The target is the PqqA binding protein from Gammaproteobacteria, or possibly one domain of it. The site in question is mostly helical, with several residues contributed by loops, and it combines a hydrophobic patch with serines and acidic side chains.

Target sequence: MNTESIPALSPLFRFQWEEAQQCHVVLYPEGMVKLSPSAGEIMKQVNGEANVATIIQTLSELFDGADVGDDVMAFIKEAEGNGWIQLK

The binder is a nanobody of 123 residues, with this starting sequence: EVQLVESGGGLVQAGGSLRLSCAASGFTVSDSVLGWYRQAPGKQRVVVASIDDFGSTDYSNSVKGRFTISRDNAKNTVYLQMNSLKPEDTAVYYCAKMNLFRVAYDESSVLYWGQGTQVTVSS

The predicted pose of the binder on its target:
């Protein structure tokens, strides 16, 4: 994938806040995954509109200028491989 | 360039102690999730301790109460203090920079590995 790709949540998956768990979750047909606060922040950026370069910039700013490029690229590659997200 | 250089391994008698160090370059330890992993001969590499970007620590059940992960932000270095060592702690120990956004802490969450340092605990 390249940084101009636009990730979006796959049709059968949901990203939402879960009051009972007090965390963000990803819901899929076979279950649920609880997200850390940081994983929740990257999932907020997976909206079908922002490309990977924009997501990296946004998260770097949110984490006080931290270099998160490798972190974001690896997360998106794995999420695509697991079917959570699709790239346009 | 991200680098992780482990040191402090060696041979120690059961019941003894060692302190491992992991000198990091190319990134800031205090902004990162770091872990110590170990791999015994013929086994998979498994996490033994982690420290997140807020300083929160976690330990595997096999080392809890005996091992302590810590960091020195001024030296950009992470440590593993290993007390009450047992022969089953014998392994190559690896420092790892983990994905900030990872949901799980298995080996797939590691972005960069150190070269490893051997720890051998004799009975």
């Amino acid at each position: 994938m390249n940084t101009e790709s636009i990730p979006a949540l796959s049709p059968l998956f949901r990203f939402q806040w879960e009051e009972a768990q007090q965390c963000h979750v990803v819901l899929y047909p076979e279950g649920m995954v609880k997200l850390s606060p940081s994983a929740g922040e990257i999932m907020k950026q997976v909206n079908g509109e922002a490309n990977v370069a924009t997501i990296i910039q946004t998260l770097s700013e949110l984490f006080d200028g931290a270099d998160v490029g490798d972190d974001v690229m690896a997360f998106i590659k794995e999420a695509e491989g697991n079917g959570w997200i699709q790239l346009k | 360039e991200v680098q992780l250089v482990e040191s402090g391994g060696g041979l120690v008698q059961a019941g003894g102690s060692l302190r491992l160090s992991c000198a990091a370059s190319g990134f800031t330890v205090s902004d990162s999730v770091l872990g110590w992993y170990r791999q015994a001969p013929g086994k998979q590499r498994v996490v033994v301790a982690s420290i997140d970007d807020f300083g929160s620590t976690d330990y595997s059940n096999s080392v809890k109460g005996r091992f302590t992960i810590s960091r020195d932000n001024a030296k950009n270095t992470v440590y593993l203090q290993m007390n009450s060592l047992k022969p089953e702690d014998t392994a190559v120990y690896y420092c790892a920079k983990m994905n900030l956004f990872r949901v799980a802490y298995d080996e797939s969450s590691v972005l960069y590995w150190g070269q490893g340092t051997q720890v051998t605990v004799s009975s």

Residues are numbered sequentially along each chain, not by an antibody scheme. All structures and outcomes here are computed, so each change in binding is a prediction rather than a measurement.

The starting design meets the target through CDR3, the third of its complementarity-determining loops. Its Leu100 and Phe101 rest on the hydrophobic patch, while its Lys97, Asn99, Leu111 and Tyr112 gather around the target's Asp70 and Asp71. Each candidate is made from the best design so far and compared with it.

## Candidate 1: L100W

The binder's Leu100, replaced here by tryptophan, lies against the target's Phe63 and makes a backbone hydrogen bond to target Asp71. Predicted affinity falls sharply. The variant cannot be placed reliably on the target, but a reasonable inference is that the broad indole ring does not fit where leucine does.

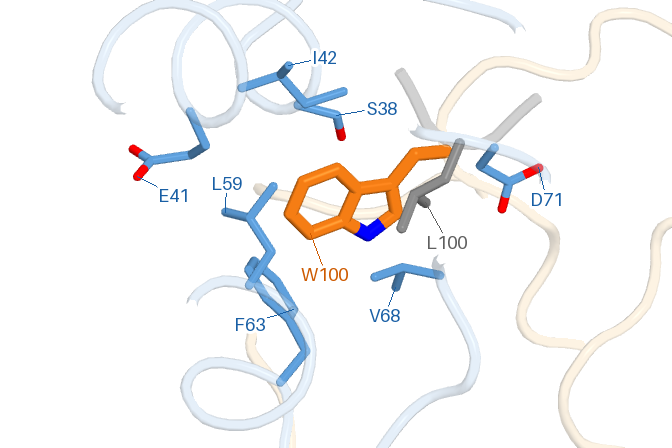
L100W is shown with the old side chain in gray, the new one in orange, and target residues including Phe63 and Asp71 in blue. Only one of the repeated predictions is pictured each time, with dashes for its possible hydrogen bonds; a bond that most other predictions lack is treated as absent in the text.

## Candidate 2: R102G

Glycine replaces Arg102, a CDR3 residue that only grazes the target's Ser36. Predicted affinity falls, and no dependable binding arrangement emerges. So faint a contact hardly explains the loss. Glycine may instead make the loop more flexible, raising the cost of holding it in shape.

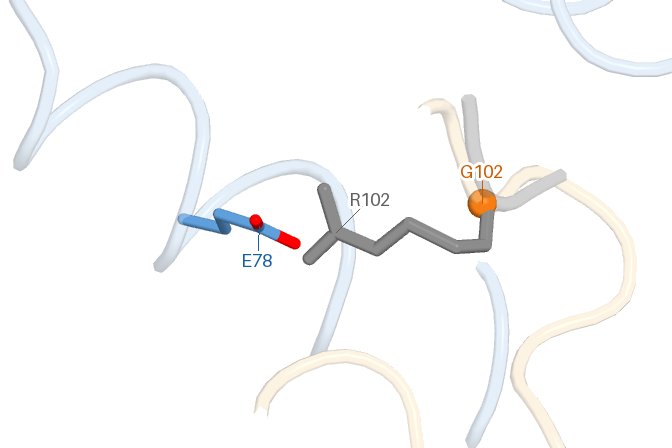
R102G is shown with the target's Glu78.

## Candidate 3: L100K

Lysine takes the place of the binder's Leu100, beside the target's Phe63 and Asp71. The result is a large fall in predicted affinity, with the binder's position left uncertain. Although an acid is nearby, the leucine side chain faces an aromatic ring, where burying a charge would probably be costly.

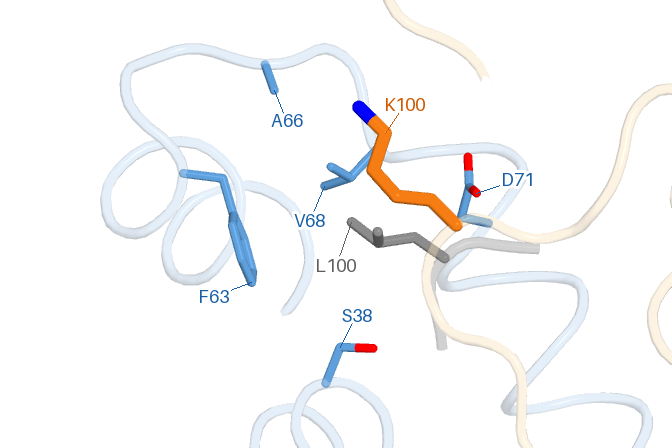
L100K appears with the target's Phe63, Val68 and Asp71.

## Candidate 4: V103A

Val103 in CDR3 is trimmed to alanine. The valine lightly brushes the target's Val33, Leu35, Ala39 and Trp84. Predicted affinity falls steeply, and the new contacts cannot be read with confidence. Valine's branched side chain may cover this nonpolar surface, or steady the loop, in a way that a lone methyl group cannot.

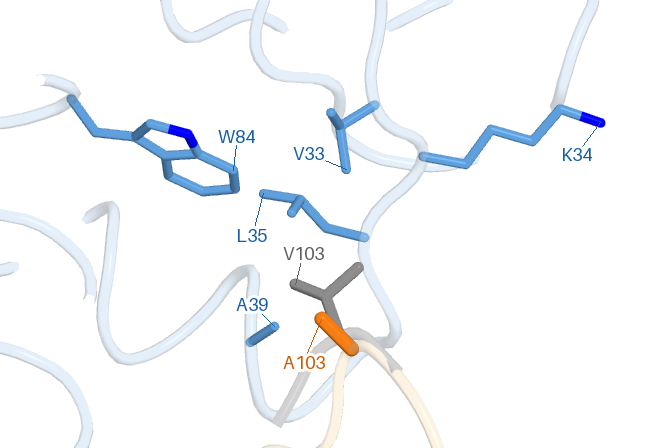
V103A is laid onto the earlier design's pose, near the target's Val33, Leu35, Ala39 and Trp84.

## Candidate 5: M98I

Met98 in CDR3, which has only marginal contact with the target's Asp71, becomes isoleucine. Predicted affinity rises sharply, making this the best design so far.

Ile98 touches Asp71 just as lightly, but the binder's Leu100 gains a backbone hydrogen bond to the target's Ser38. Isoleucine branches close to the backbone and restricts its motion, so it may favor a loop shape that suits the site. A replacement can thus matter through its neighbors.

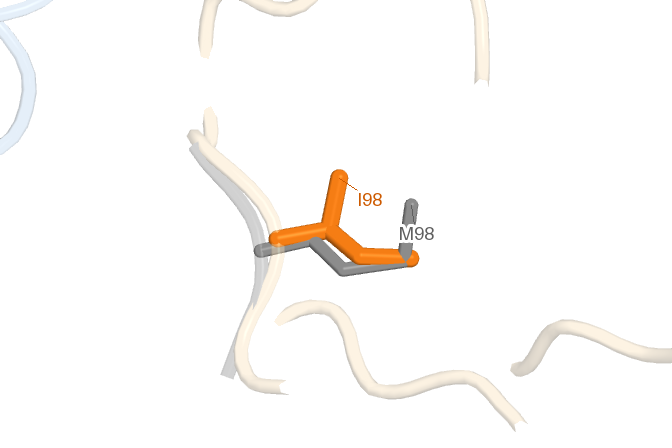
M98I is shown with no target residue close enough to draw.

## Candidate 6: N99F

With Ile98 carried forward, the binder's Asn99 becomes phenylalanine. The asparagine sits against the target's Asp71 and hydrogen-bonds to its backbone. There is a steep fall in predicted affinity, and no trustworthy model of the complex. Phenylalanine's side chain cannot make that bond, and its ring may also crowd the target helix.

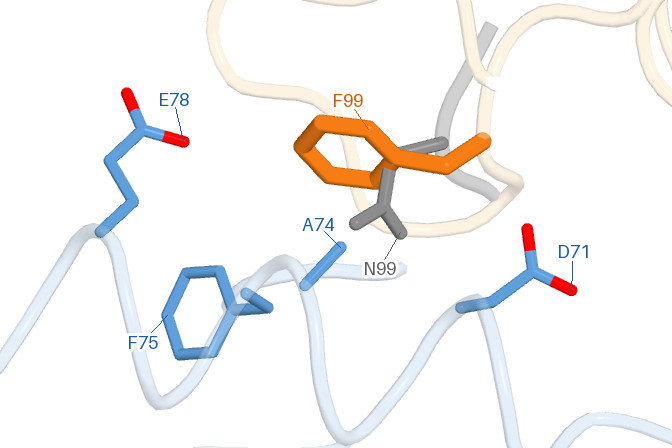
N99F is shown beside the target's Asp71, Ala74, Phe75 and Glu78.

## Candidate 7: V103D

Aspartate replaces the binder's Val103, which in the best design so far rests on the target's Leu35 and Trp84. Predicted affinity falls a long way, leaving the binding geometry unresolved. A carboxylate gives up favorable interactions with water when it is buried, and these largely nonpolar neighbors probably offer little in return.

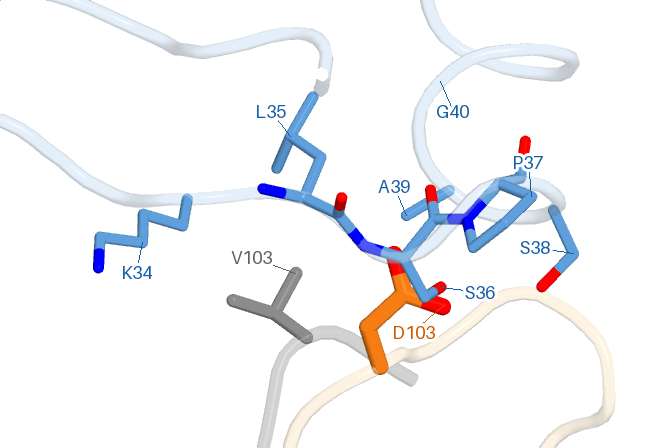
V103D is laid onto the earlier design's pose, beside target residues Lys34 through Gly40.

## Candidate 8: I98R/R102S

Two CDR3 residues change together, Ile98 to arginine and Arg102 to serine. Ile98 grazes the target's Asp71, while Arg102 skims the target's Ser36, Ser38 and Ala39. The pair brings a large fall in predicted affinity, with no reliable placement. A disturbed loop shape is plausible, but the loss cannot be assigned to either replacement alone.

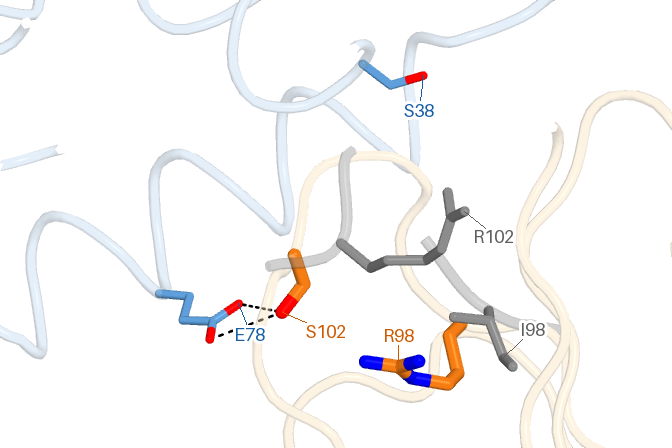
I98R/R102S appears with the target's Ser38 and Glu78.

## Candidate 9: F101W

Tryptophan replaces the binder's Phe101, which nestles among the target's Ser38, Ile42, Leu59, Phe63, Val68, Asp71, Val72 and Phe75. Predicted affinity falls sharply, and the modelled complex is too uncertain to interpret. Both side chains are aromatic, so the likely problem is shape: a pocket that suits a phenyl ring need not admit an indole.

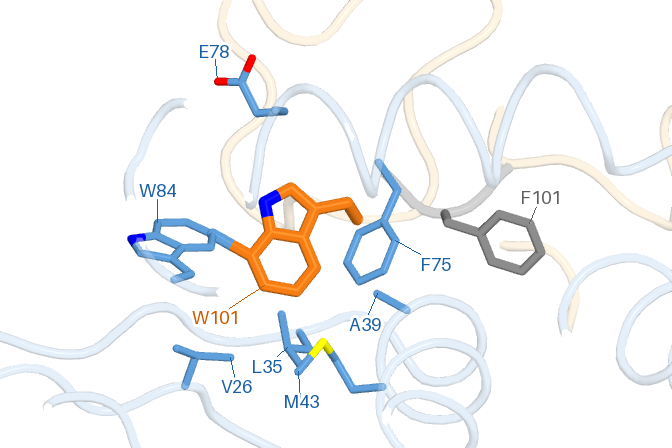
F101W is drawn with target residues including Leu35, Met43, Phe75 and Trp84.

## Candidate 10: N99R/L100I

The binder's Asn99 becomes arginine and its Leu100 becomes isoleucine. Both original residues touch and hydrogen-bond to the target's Asp71, and Leu100 also meets target Phe63 and bonds through its backbone to target Ser38. Predicted affinity falls heavily, with no clear binding arrangement. Arginine may be too long for asparagine's bond, and isoleucine may shift the backbone, but their effects are not separated here.

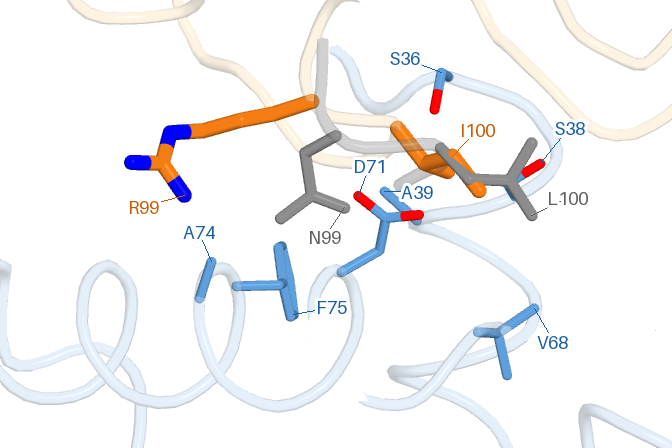
N99R/L100I is shown with target residues including Ser38, Val68, Asp71 and Phe75.

## Candidate 11: D53H/S108K

Histidine replaces Asp53 in CDR2, which has no consistent target contact, and lysine replaces Ser108 in CDR3, which hydrogen-bonds to the target's Glu78. Predicted affinity rises, and both replacements join Ile98 in the best design so far.

His53 now leans on the target's Phe63, and Asp31 in CDR1 gains contact with the target's Ala66. Lys108 scarcely reaches Glu78, despite their opposite charges. The new packing looks the likelier cause, although this candidate alone cannot divide the credit.

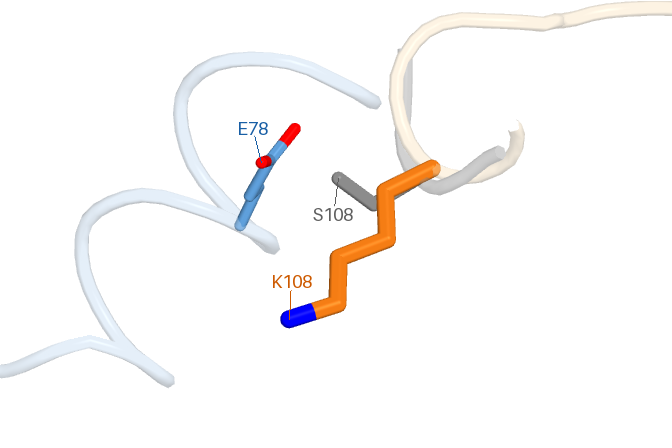
The S108K replacement is shown with the target's Glu78.

## Candidate 12: F101N

The binder's Phe101, still surrounded by Ile42, Leu59, Phe75 and their neighbors on the target, becomes asparagine. A large fall in predicted affinity follows, and the binder has no well-defined position. A small polar amide would probably leave much of this hydrophobic pocket empty while finding few hydrogen-bond partners there.

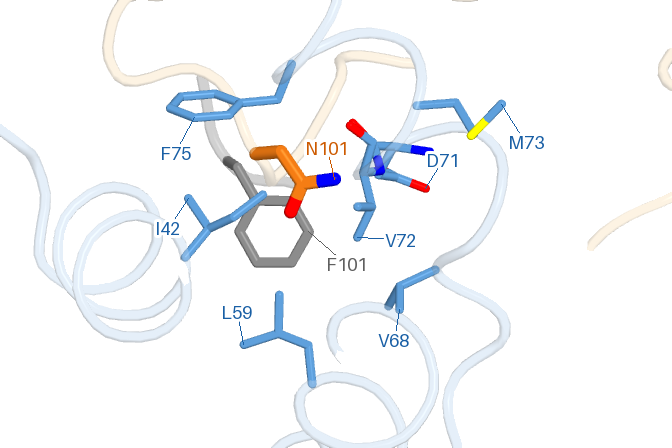
F101N is laid onto the earlier design's pose, among target residues including Ile42, Leu59, Val72 and Phe75.

## Candidate 13: K108S

The binder's Lys108, in faint contact with the target's Glu78, returns to serine. Predicted affinity is essentially unchanged, and the best design so far keeps lysine. Serine restores the hydrogen bond to Glu78, perhaps to little effect because water competes for both partners. Since this candidate retains His53, it points to D53H as the source of the gain in candidate 11.

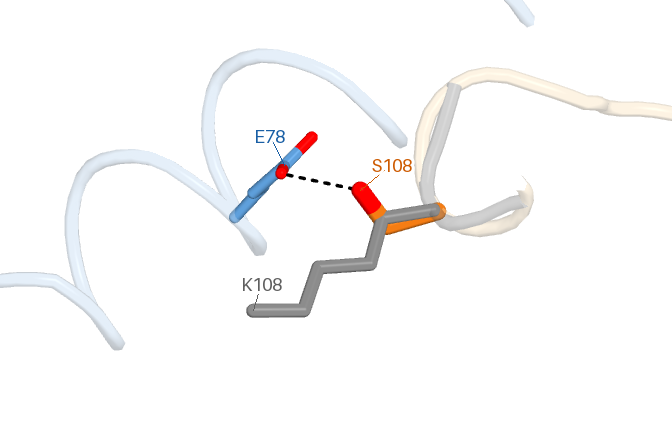
K108S appears beside the target's Glu78.

## Candidate 14: R102G

Glycine again replaces the binder's Arg102, which now makes a backbone hydrogen bond to the target's Ser36. Predicted affinity falls. The bond survives with glycine, so that contact does not account for the result. As in candidate 2, extra flexibility in the loop is a possible reason.

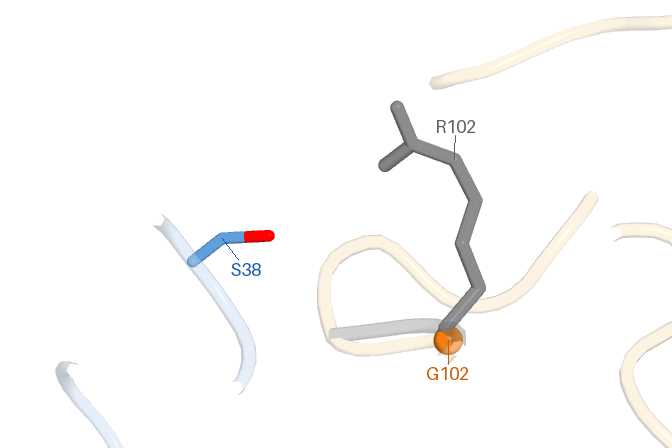
R102G is shown with the target's Ser38.

## Candidate 15: H53A

His53 in CDR2, lying against the target's Phe63, is cut back to alanine. This brings a fall in predicted affinity. Ala53 makes no lasting target contact, and the binder's Asp31 loses touch with the target's Ala66. The histidine ring seems both to cover Phe63 and to help seat CDR1 nearby.

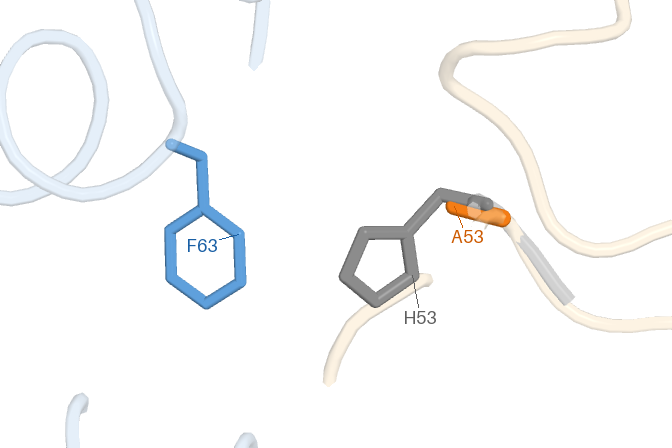
H53A is shown next to the target's Phe63.

## Candidate 16: F101M

Methionine stands in for the binder's Phe101, in the target pocket that includes Ile42, Leu59, Phe63 and Phe75. Predicted affinity falls steeply, and no convincing complex is modelled. Hydrophobicity alone appears insufficient. Taken with tryptophan and asparagine, this result suggests that the pocket favors the size, flatness and rigidity of a phenyl ring.

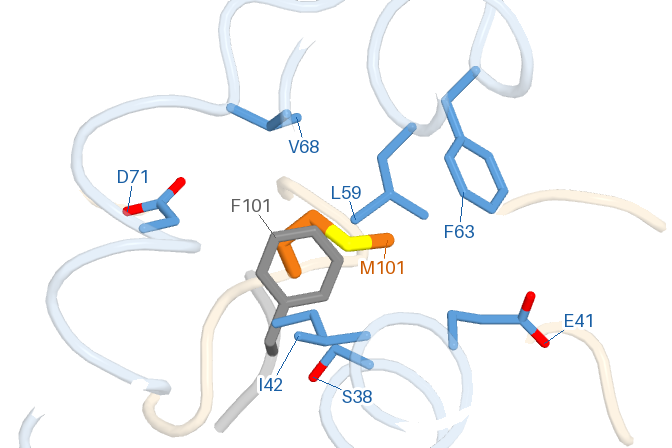
F101M appears with target residues including Ile42, Leu59, Phe63 and Val68.

## Candidate 17: N99Q

Glutamine replaces the binder's Asn99, which hydrogen-bonds to the backbone of the target's Asp71. The fall in predicted affinity is large, and the binder's placement becomes doubtful. Glutamine carries the same amide on a chain one methylene longer, so this position probably depends on exact reach as well as chemistry.

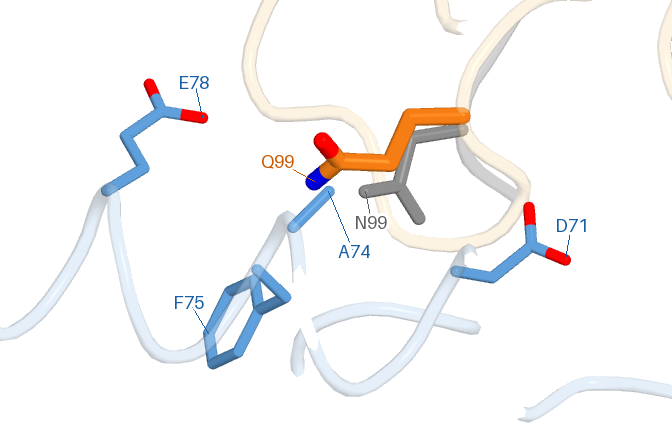
N99Q is drawn with the target's Asp71, Ala74, Phe75 and Glu78.

## Candidate 18: V103I

The binder's Val103, now resting on the target's Trp84, becomes isoleucine. Predicted affinity rises, and the replacement is kept.

Ile103 retains the Trp84 contact and also reaches the target's Phe75 and Glu78, while the binder's Lys97 loses its salt bridge to target Asp71. The added packing apparently outweighs that loss. Together with alanine and aspartate, this suggests a preference for a branched hydrophobic side chain large enough to span the surface.

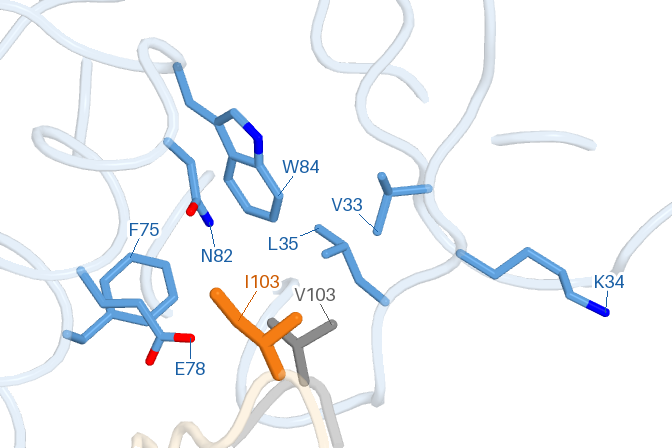
V103I is shown with target residues including Phe75, Glu78 and Trp84.

## What the target favors

The best design overall is candidate 18, which carries D53H/M98I/V103I/S108K. Its predicted affinity is far above that of the starting design, and its interface is modelled with confidence.

Final sequence: EVQLVESGGGLVQAGGSLRLSCAASGFTVSDSVLGWYRQAPGKQRVVVASIDHFGSTDYSNSVKGRFTISRDNAKNTVYLQMNSLKPEDTAVYYCAKINLFRIAYDEKSVLYWGQGTQVTVSS

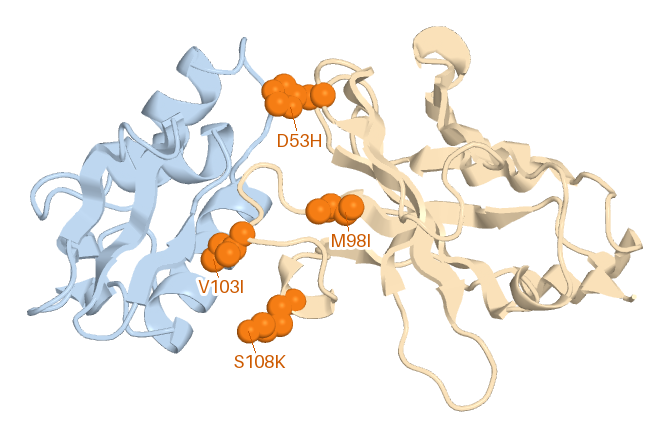
The whole final complex shows the target in pale blue and the binder in pale orange, with side chains that differ from the start as orange spheres.

The predictions favor a closely fitted stretch of CDR3 at the center of the interface. Phenylalanine at binder position 101 fills the hydrophobic pocket, asparagine at 99 reaches the backbone of target Asp71, and leucine at 100 covers target Phe63. Isoleucine at 103 extends the packing to the target's Phe75, Glu78 and Trp84. The loop's own backbone hydrogen-bonds to the target's Ser36, Ser38 and Asp71, which may be why residues with little side-chain contact still matter: isoleucine is preferred to methionine at 98, and arginine to glycine at 102.

Around that center, histidine at binder position 53 is favored for further packing against target Phe63, whereas lysine and serine do about equally well at 108. The binder's Leu111 and Tyr112 keep their contacts around target Asp70, and its Asp106 sits near the like charge of target Glu78, but none of these positions is varied, so their importance remains open.

The changes to avoid, by these predictions, are extra bulk or charge at binder position 100, a smaller or acidic residue at 103, glycine at 102, and even chemically similar substitutes for Asn99 and Phe101.